# Design review: a nanobody against UPF0342 protein PRVXT_000759

Target, PRVXT_000759 from Proteinivoraceae: MNVYDYAHKLVKAFKESDDYQQYKEVSEKIKSDSSSVKMLKDFRKKNFELQKLQMQGKEPSQEQMEQIQKLFETISLNKDIETFLMLEQRIGQTMSDIQKIIGDGIKLEFNPLEEEDASSQ

Starting nanobody: QVQLVESGGGSVQAGGSLRLSCAASGKYISDYNFGWFRQAPGKEREGVAALHPILGLTYYADSVKGRFTVSLDNAKNTVYLQMNSLKPEDTALYYCAAAHRMKTKLLEVETFDYWGQGTQVTVSA

Predicted complex (target, then binder):
Amino acid sequence: MNVYDYAHKLVKAFKESDDYQQYKEVSEKIKSDSSSVKMLKDFRKKNFELQKLQMQGKEPSQEQMEQIQKLFETISLNKDIETFLMLEQRIGQTMSDIQKIIGDGIKLEFNPLEEEDASSQ
Amino acid sequence: QVQLVESGGGSVQAGGSLRLSCAASGKYISDYNFGWFRQAPGKEREGVAALHPILGLTYYADSVKGRFTVSLDNAKNTVYLQMNSLKPEDTALYYCAAAHRMKTKLLEVETFDYWGQGTQVTVSA
């Protein structure tokens, strides 16, 4: 079995997980309700704007922070949206863990952007 | 359900830097918001910095803004507080705290359900 066969098995195992199955189920519930879809889209758009400011080293205004807080609290009254947001975070963490396993396990011998450790003298 | 252990405290001269670590363990660490709090002698515990992973936003008290940076290493389940340009008034016992992912108002003590034991930071003039 080659590396690509194992990659497909990894994807299969991921898709069979309880978290992924629940994520798919709640996603279909949200998709069937246009009001829920609109609320989630509005939240995502506004939230992304604030994340972008912080990534640029800027601070969102207090008004902007209060607005996103209130919007988050409002959309989270919908239990399907709450569950979706939680599962999205869990799935993201699992993907990050897998990337770290691969990166730590498959270290390339040469990286021209790395400086030698001066302390090895 | 989550356990928090702080480390990295110590003594430093004014203008110096320290990095605090908070090792989080337990089930579903990604379900929590994290915050750093401090309590100086004779004062109430106050929020310093916090991170909301679902919102992907960080929060800072005005007194530390521009000097402190909170971050999360998901792979190590460790929350960091980088403290630069330290002042004697930053002297306090620093606590790591966690709250359920749907909580907001992350600089308020009442928001958080889980607390570490604290690590002492002392800044001399």
């Amino acid at each position: 079995m080659n590396v690509y066969d194992y990659a497909h098995k990894l994807v299969k195992a991921f898709k069979e997980s309880d978290d992924y199955q629940q994520y798919k189920e709640v996603s279909e519930k949200i998709k069937s309700d246009s009001s829920s879809v609109k609320m989630l889209k509005d939240f995502r758009k506004k939230n992304f704007e604030l994340q972008k400011l912080q990534m640029q080293g800027k601070e969102p205004s207090q008004e902007q922070m209060e607005q996103i807080q209130k919007l988050f609290e409002t959309i989270s009254l919908n239990k399907d949206i709450e569950t979706f947001l939680m599962l999205e975070q869990r799935i993201g963490q699992t993907m990050s863990d897998i990337q770290k396993i691969i990166g730590d396990g498959i270290k390339l011998e040469f990286n021209p952007l790395e400086e030698e450790d001066a302390s090895s003298q | 359900q989550v356990q928090l252990v702080e480390s990295g405290g110590g003594s430093v001269q004014a203008g110096g830097s320290l990095r605090l670590s908070c090792a989080a363990s337990g089930k579903y660490i990604s379900d929590y918001n994290f915050g750093w709090f401090r309590q100086a002698p004779g004062k109430e515990r106050e929020g310093v910095a916090a991170l909301h992973p679902i919102l992907g936003l960080t929060y800072y008290a005005d007194s530390v803004k521009g000097r402190f940076t909170v971050s999360l290493d998901n792979a190590k389940n460790t929350v960091y507080l980088q403290m630069n340009s330290l002042k004697p008034e930053d002297t306090a016992l620093y606590y790591c705290a966690a709250a359920h992912r749907m909580k907001t108002k992350l600089l308020e003590v009442e928001t958080f359900d889980y607390w570490g034991q604290g690590t002492q930071v002392t800044v001399s003039a």

The site was almost entirely helical, with a hydrophobic patch around the target's Phe43, Met65 and Phe72 and a more polar stretch from Glu82 to Lys100. Numbering runs sequentially along each chain, not by an antibody scheme. All structures, and all judgments of whether binding rose, fell or held, came from computation rather than measurement.

## CDR1 and the CDR2 loop

The first variant combined Y28P, D31T and L55W. The binder's Tyr28 and Asp31 had engaged target Arg90, while Leu55 lay against target Phe43 and Phe72. Applied to the starting design, the set was predicted to strongly disfavor binding. No reliable binding arrangement emerged, so contacts could not explain the loss.

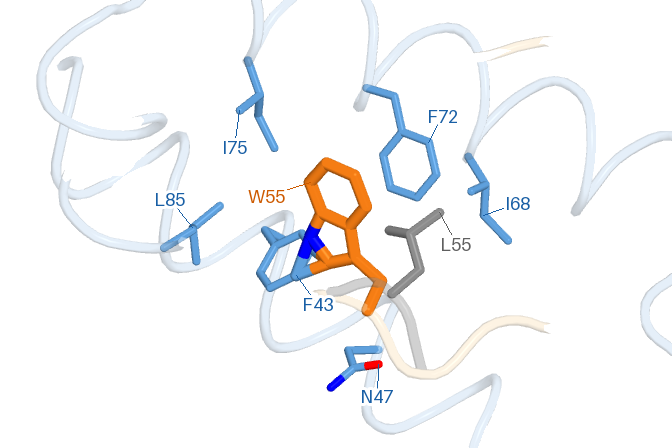
L55W near target Phe43, Phe72 and Ile68, with the old side chain gray, the new one orange and target residues blue. In every panel, a dashed line is a polar contact in that particular model; the text goes by what most predictions agree on, which may be fewer bonds.

Next came S30N and L57Y. Ser30 had grazed target Gln89, Arg90 and Gln93, and Leu57 had rested on target Leu50, Gln51 and Gln54. Once these were made, the modelled interaction was roughly preserved. Tyr57 reached target Pro60 and Met65, but the binder's Tyr59 lost Met65, suggesting an even trade. The starting design remained the current lead.

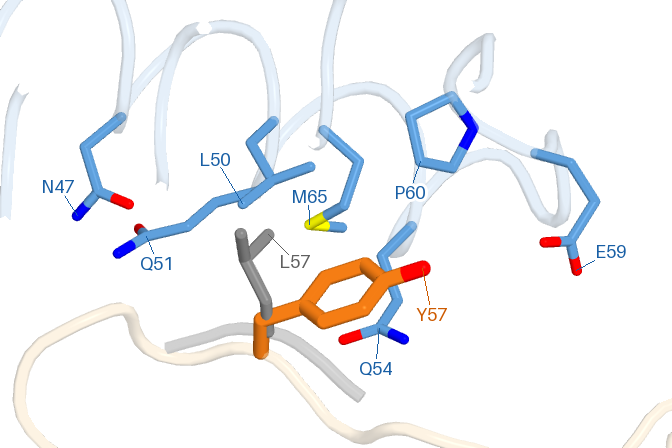
L57Y beside target Leu50, Gln54, Pro60 and Met65.

I54V and L57F shortened an isoleucine touching target Phe72 and Gln89 and enlarged the leucine beside target Leu50. The predicted effect was much weaker binding. Val54 kept both partners and Phe57 added target Met65 and Ile68, but the binder's Thr58 lost its backbone hydrogen bond to target Gln54. The ring may have displaced the loop.

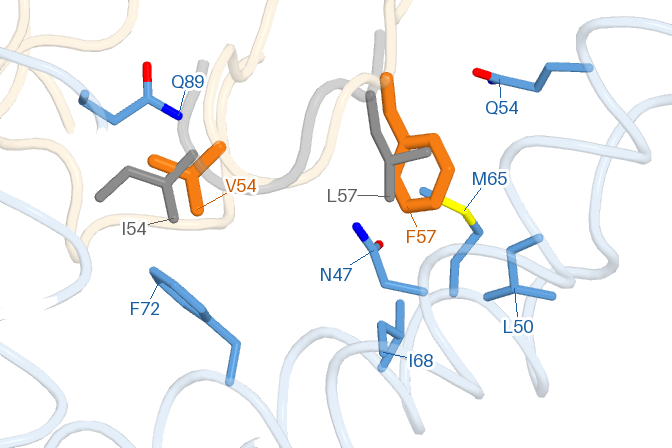
L57F and I54V with target Leu50, Gln54, Ile68 and Phe72.

S30G, L57M and T58L changed the lightly engaged serine, the same leucine and the threonine bonded to target Gln54. Applied to the current lead, they were predicted to disfavor binding. Met57 shifted to target Met65 and Ile68, Leu58 only brushed Gln54, and the binder's Leu55 lost its backbone hydrogen bonds to target Asn47 and Gln51. Poorer anchoring of CDR2 was a plausible cause.

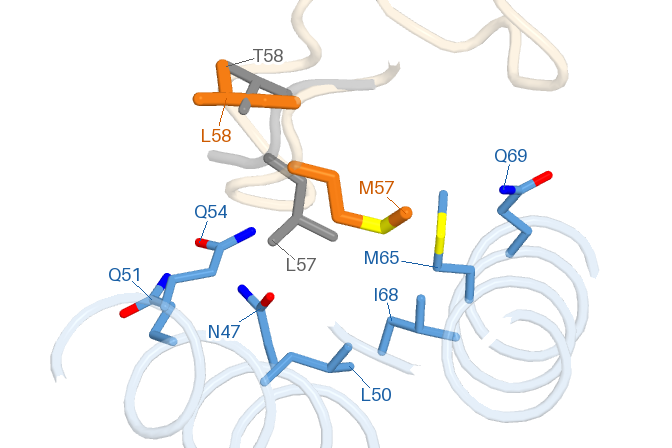
L57M and T58L near target Gln51, Gln54, Met65 and Ile68.

## The Glu82 to Gln93 stretch and the CDR2 flank

D31G and I54V removed an aspartate that met target Met86 and Arg90 and trimmed the isoleucine on target Phe72 and Gln89. With both made, the predicted interaction was undermined. The Arg90 salt bridge disappeared and Val54 no longer reached Gln89; either loss could have mattered.

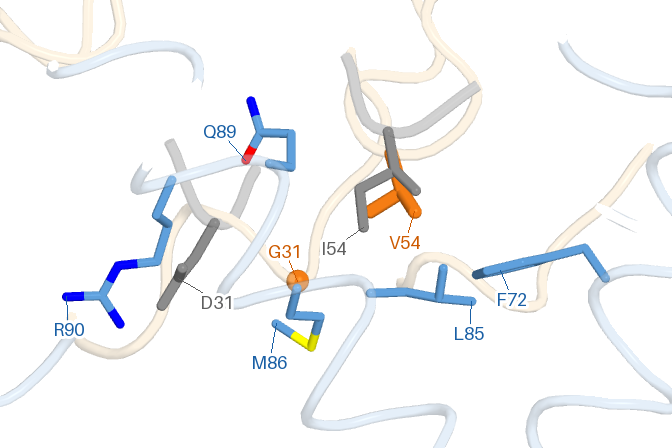
I54V and D31G facing target Phe72, Met86, Gln89 and Arg90.

P53Q and M102R replaced a proline whose backbone bonded to target Gln89 and a methionine lying on target Phe72 and Glu82. Their predicted effect was stronger binding, and this variant became the current lead. Gln53 hydrogen-bonded to Gln89, Arg102 lay against Glu82, and the binder's Arg101 gained a salt bridge to that glutamate. These polar pairings may have outweighed Arg102's loss of Phe72 and its proximity to the target's positive Lys79.

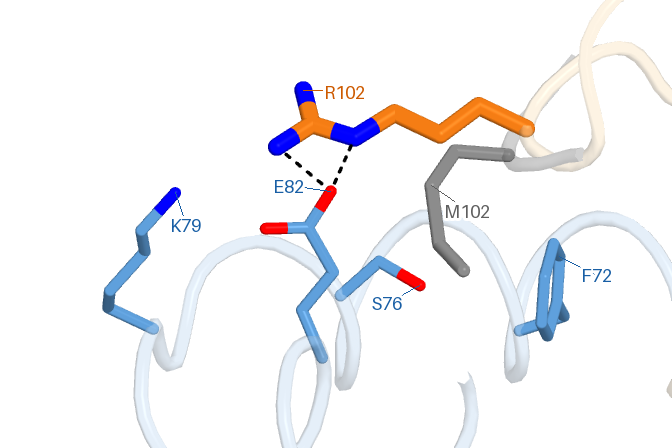
M102R among target Phe72, Ser76, Lys79 and Glu82.

Y28D, T58M and Y59N altered residues that met target Arg90, Gln54 and Met65, respectively. Applied to the current lead, they strongly disfavored binding in the model. Asp28 found no stable partner despite its complementary charge, Met58 kept only the backbone bond, and Asn59 scarcely reached Met65. Losing the packing of two aromatic rings probably contributed.

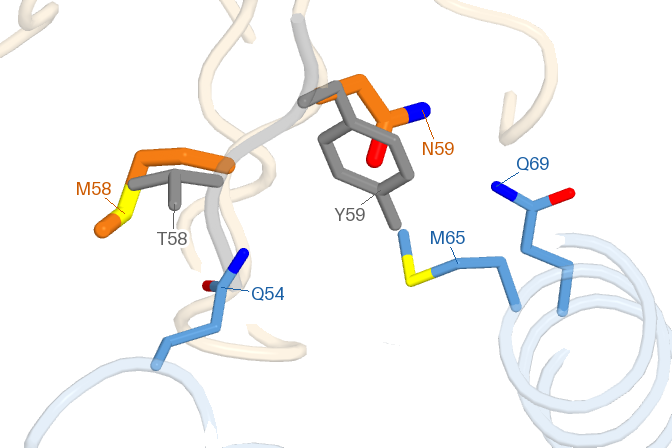
T58M and Y59N beside target Gln54, Met65 and Gln69.

G56Y and Y59Q changed a glycine skimming target Gln51 and Gln54 and the tyrosine on target Met65. Once they were made, the computed interaction was weakened. Tyr56 lay against Gln51 and bonded to target Gln89, and Gln59 retained Met65, but the binder's Arg102 lost its packing against target Glu82. The loop may have needed glycine's backbone freedom.

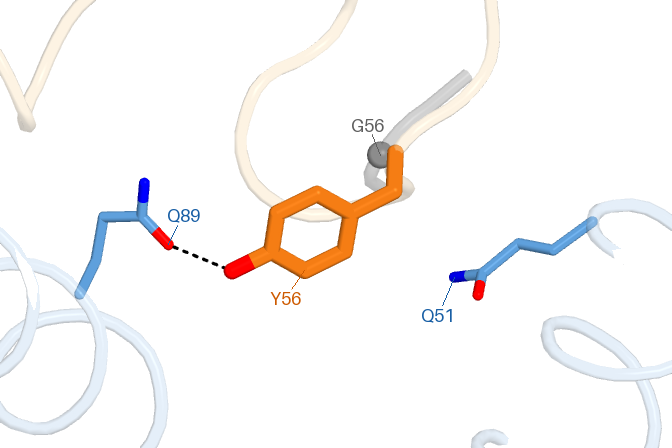
G56Y with target Gln51 and Gln89.

## CDR3 and the Met65 to Glu73 face

H52D, R102F and T104Y replaced a histidine on target Phe72, the arginine at target Glu82, and a threonine hydrogen-bonded to target Gln69 and Glu73. The computed effect was far weaker binding. The model could not place this nanobody with confidence, leaving the cause unresolved.

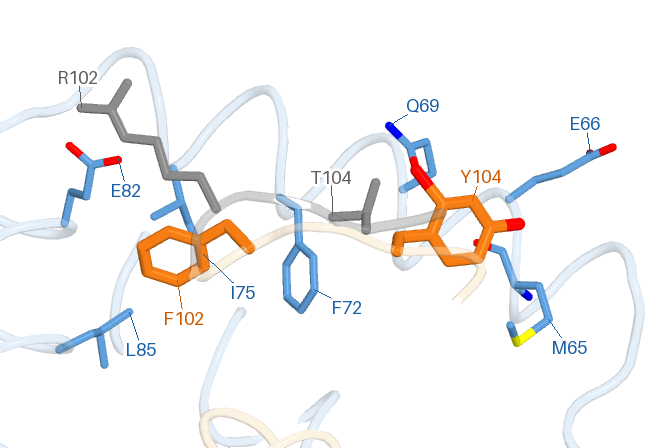
T104Y and R102F near target Gln69, Phe72 and Glu82.

L57F and T104I changed the leucine on target Leu50 and Gln51 and that same threonine. Applied to the current lead, the pair was predicted to disfavor binding sharply. Phe57 again extended to target Ile68, while Ile104 kept its packing but lost both hydrogen bonds. Crowding by the ring and unsatisfied polar partners were both possible explanations.

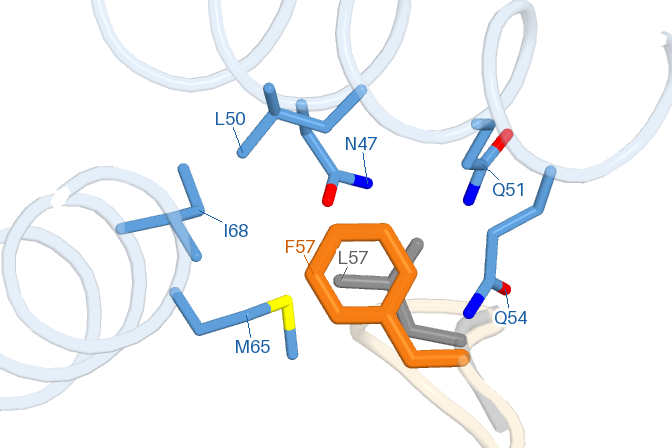
L57F among target Leu50, Gln51, Met65 and Ile68.

Y28F, G56L and Y59L replaced the tyrosines on target Arg90 and Met65 and the glycine near target Gln51. With these in place, the modelled interaction was undermined. Each new side chain touched the corresponding partner, though the binder's Ala75 lost target Lys100. The contacts offered little explanation, but positions 56 and 59 had again changed together.

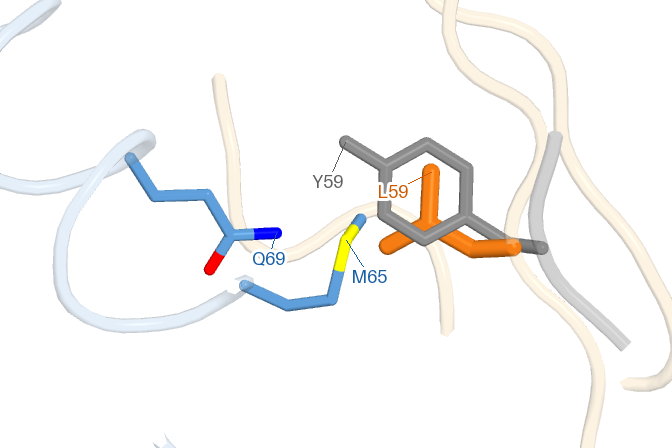
Y59L beside target Met65 and Gln69.

L57Y and R101W replaced the leucine on target Leu50 and Gln51 and an arginine that paired with target Glu82, touched Met86 and sat near Arg90. The modelled effect was much weaker binding. Tyr57 left Leu50, Trp101 spread to target Phe72, and the binder's Arg102 came away from Glu82. Since L57Y had been tolerated in another background, tryptophan's bulk was the likelier cause, though it was not isolated.

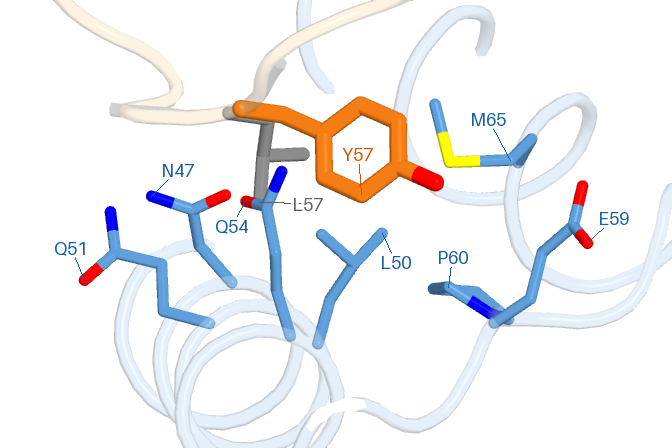
L57Y near target Leu50, Gln54, Pro60 and Met65.

## CDR1 and the loop tips

S30N and L55H changed a serine now resting on target Gln89 and Gln93 and the leucine between target Phe43 and Phe72. Applied to the current lead, they were computed to strongly disfavor binding. Asn30 lost Gln93, and His55 kept its backbone bonds but lost Phe72. S30N had been tolerated earlier, so a polar ring in this hydrophobic patch was the main suspect.

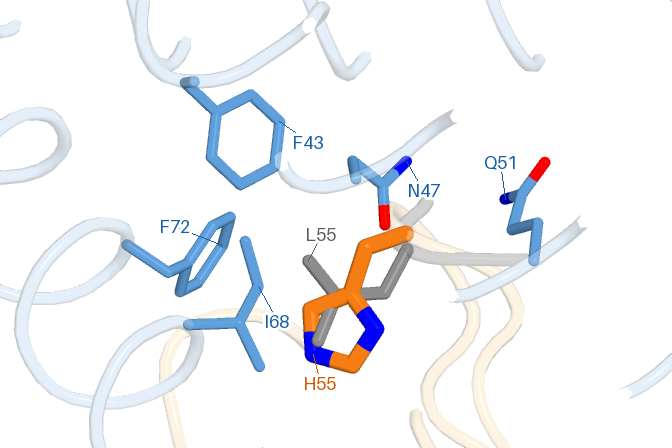
L55H with target Phe43, Asn47 and Phe72.

Y28F and L55W altered the tyrosine on target Arg90 and that same leucine. Once they were made, the predicted interaction was severely undermined. Phe28 kept Arg90 and Trp55 added target Met65, Ile68 and Gln69, but the binder's Ile54 lost target Leu85 and its Thr58 lost a hydrogen bond to target Gln54. The indole probably pushed its neighbors out of position.

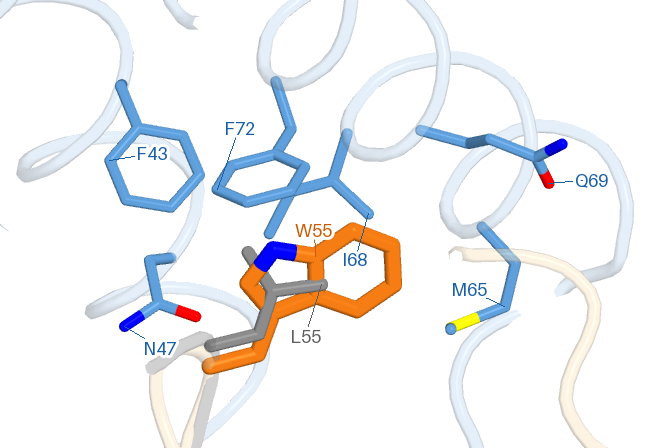
L55W among target Phe43, Met65, Ile68 and Phe72.

S30A, H100S and R101A replaced the serine on target Gln89 and Gln93, a histidine with no lasting target contact, and the arginine at target Glu82 and Met86. The predicted effect was stronger binding, and the substitutions were kept. Ala30 retained both partners and Ala101 retained Met86, which the binder's Ile54 and Arg102 now also reached. Arg102 took over the Glu82 salt bridge. Extra room and the removal of a positive charge near target Arg90 may both have helped.

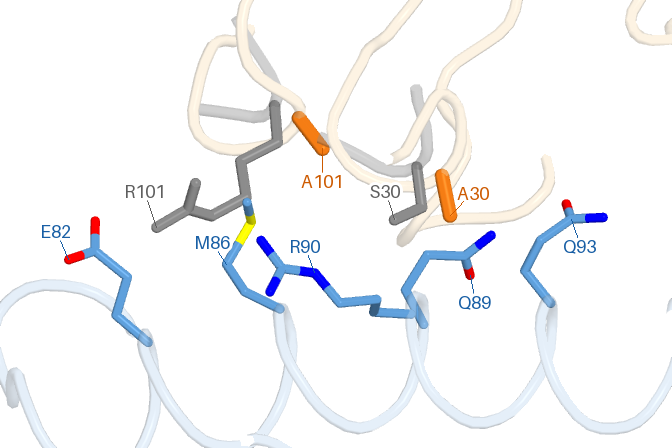
S30A and R101A facing target Glu82, Met86, Gln89 and Arg90.

## The interface as a whole

The best design carried S30A, P53Q, H100S, R101A and M102R. It had a confidently modelled interface and was predicted to bind far better than the start.

Final nanobody: QVQLVESGGGSVQAGGSLRLSCAASGKYIADYNFGWFRQAPGKEREGVAALHQILGLTYYADSVKGRFTVSLDNAKNTVYLQMNSLKPEDTALYYCAAASARKTKLLEVETFDYWGQGTQVTVSA

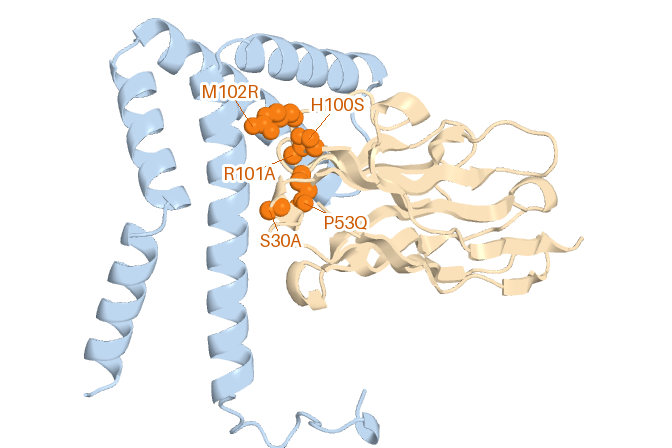
The final complex, with the target pale blue, the binder pale orange and side chains differing from the start as orange spheres.

Substitutions always came in groups, so preferences at single positions remain inferences. The predictions favored a compact aliphatic CDR2, with Ile54, Leu55 and Leu57 covering the target's Phe43, Leu50, Met65 and Phe72. Around it, they favored keeping the binder's Gly56, Tyr59 and His52, with Thr58 and Thr104 hydrogen-bonding to target Gln54 and Glu73.

Along the polar stretch, they favored the binder's Tyr28 and Asp31 at target Arg90, Gln53 at target Gln89, Arg102 at target Glu82, and small side chains at binder positions 30, 100 and 101. They argued against tryptophan or histidine at binder position 55, phenylalanine at 57, tryptophan at 101, and trading the threonines' hydrogen bonds for hydrophobic bulk.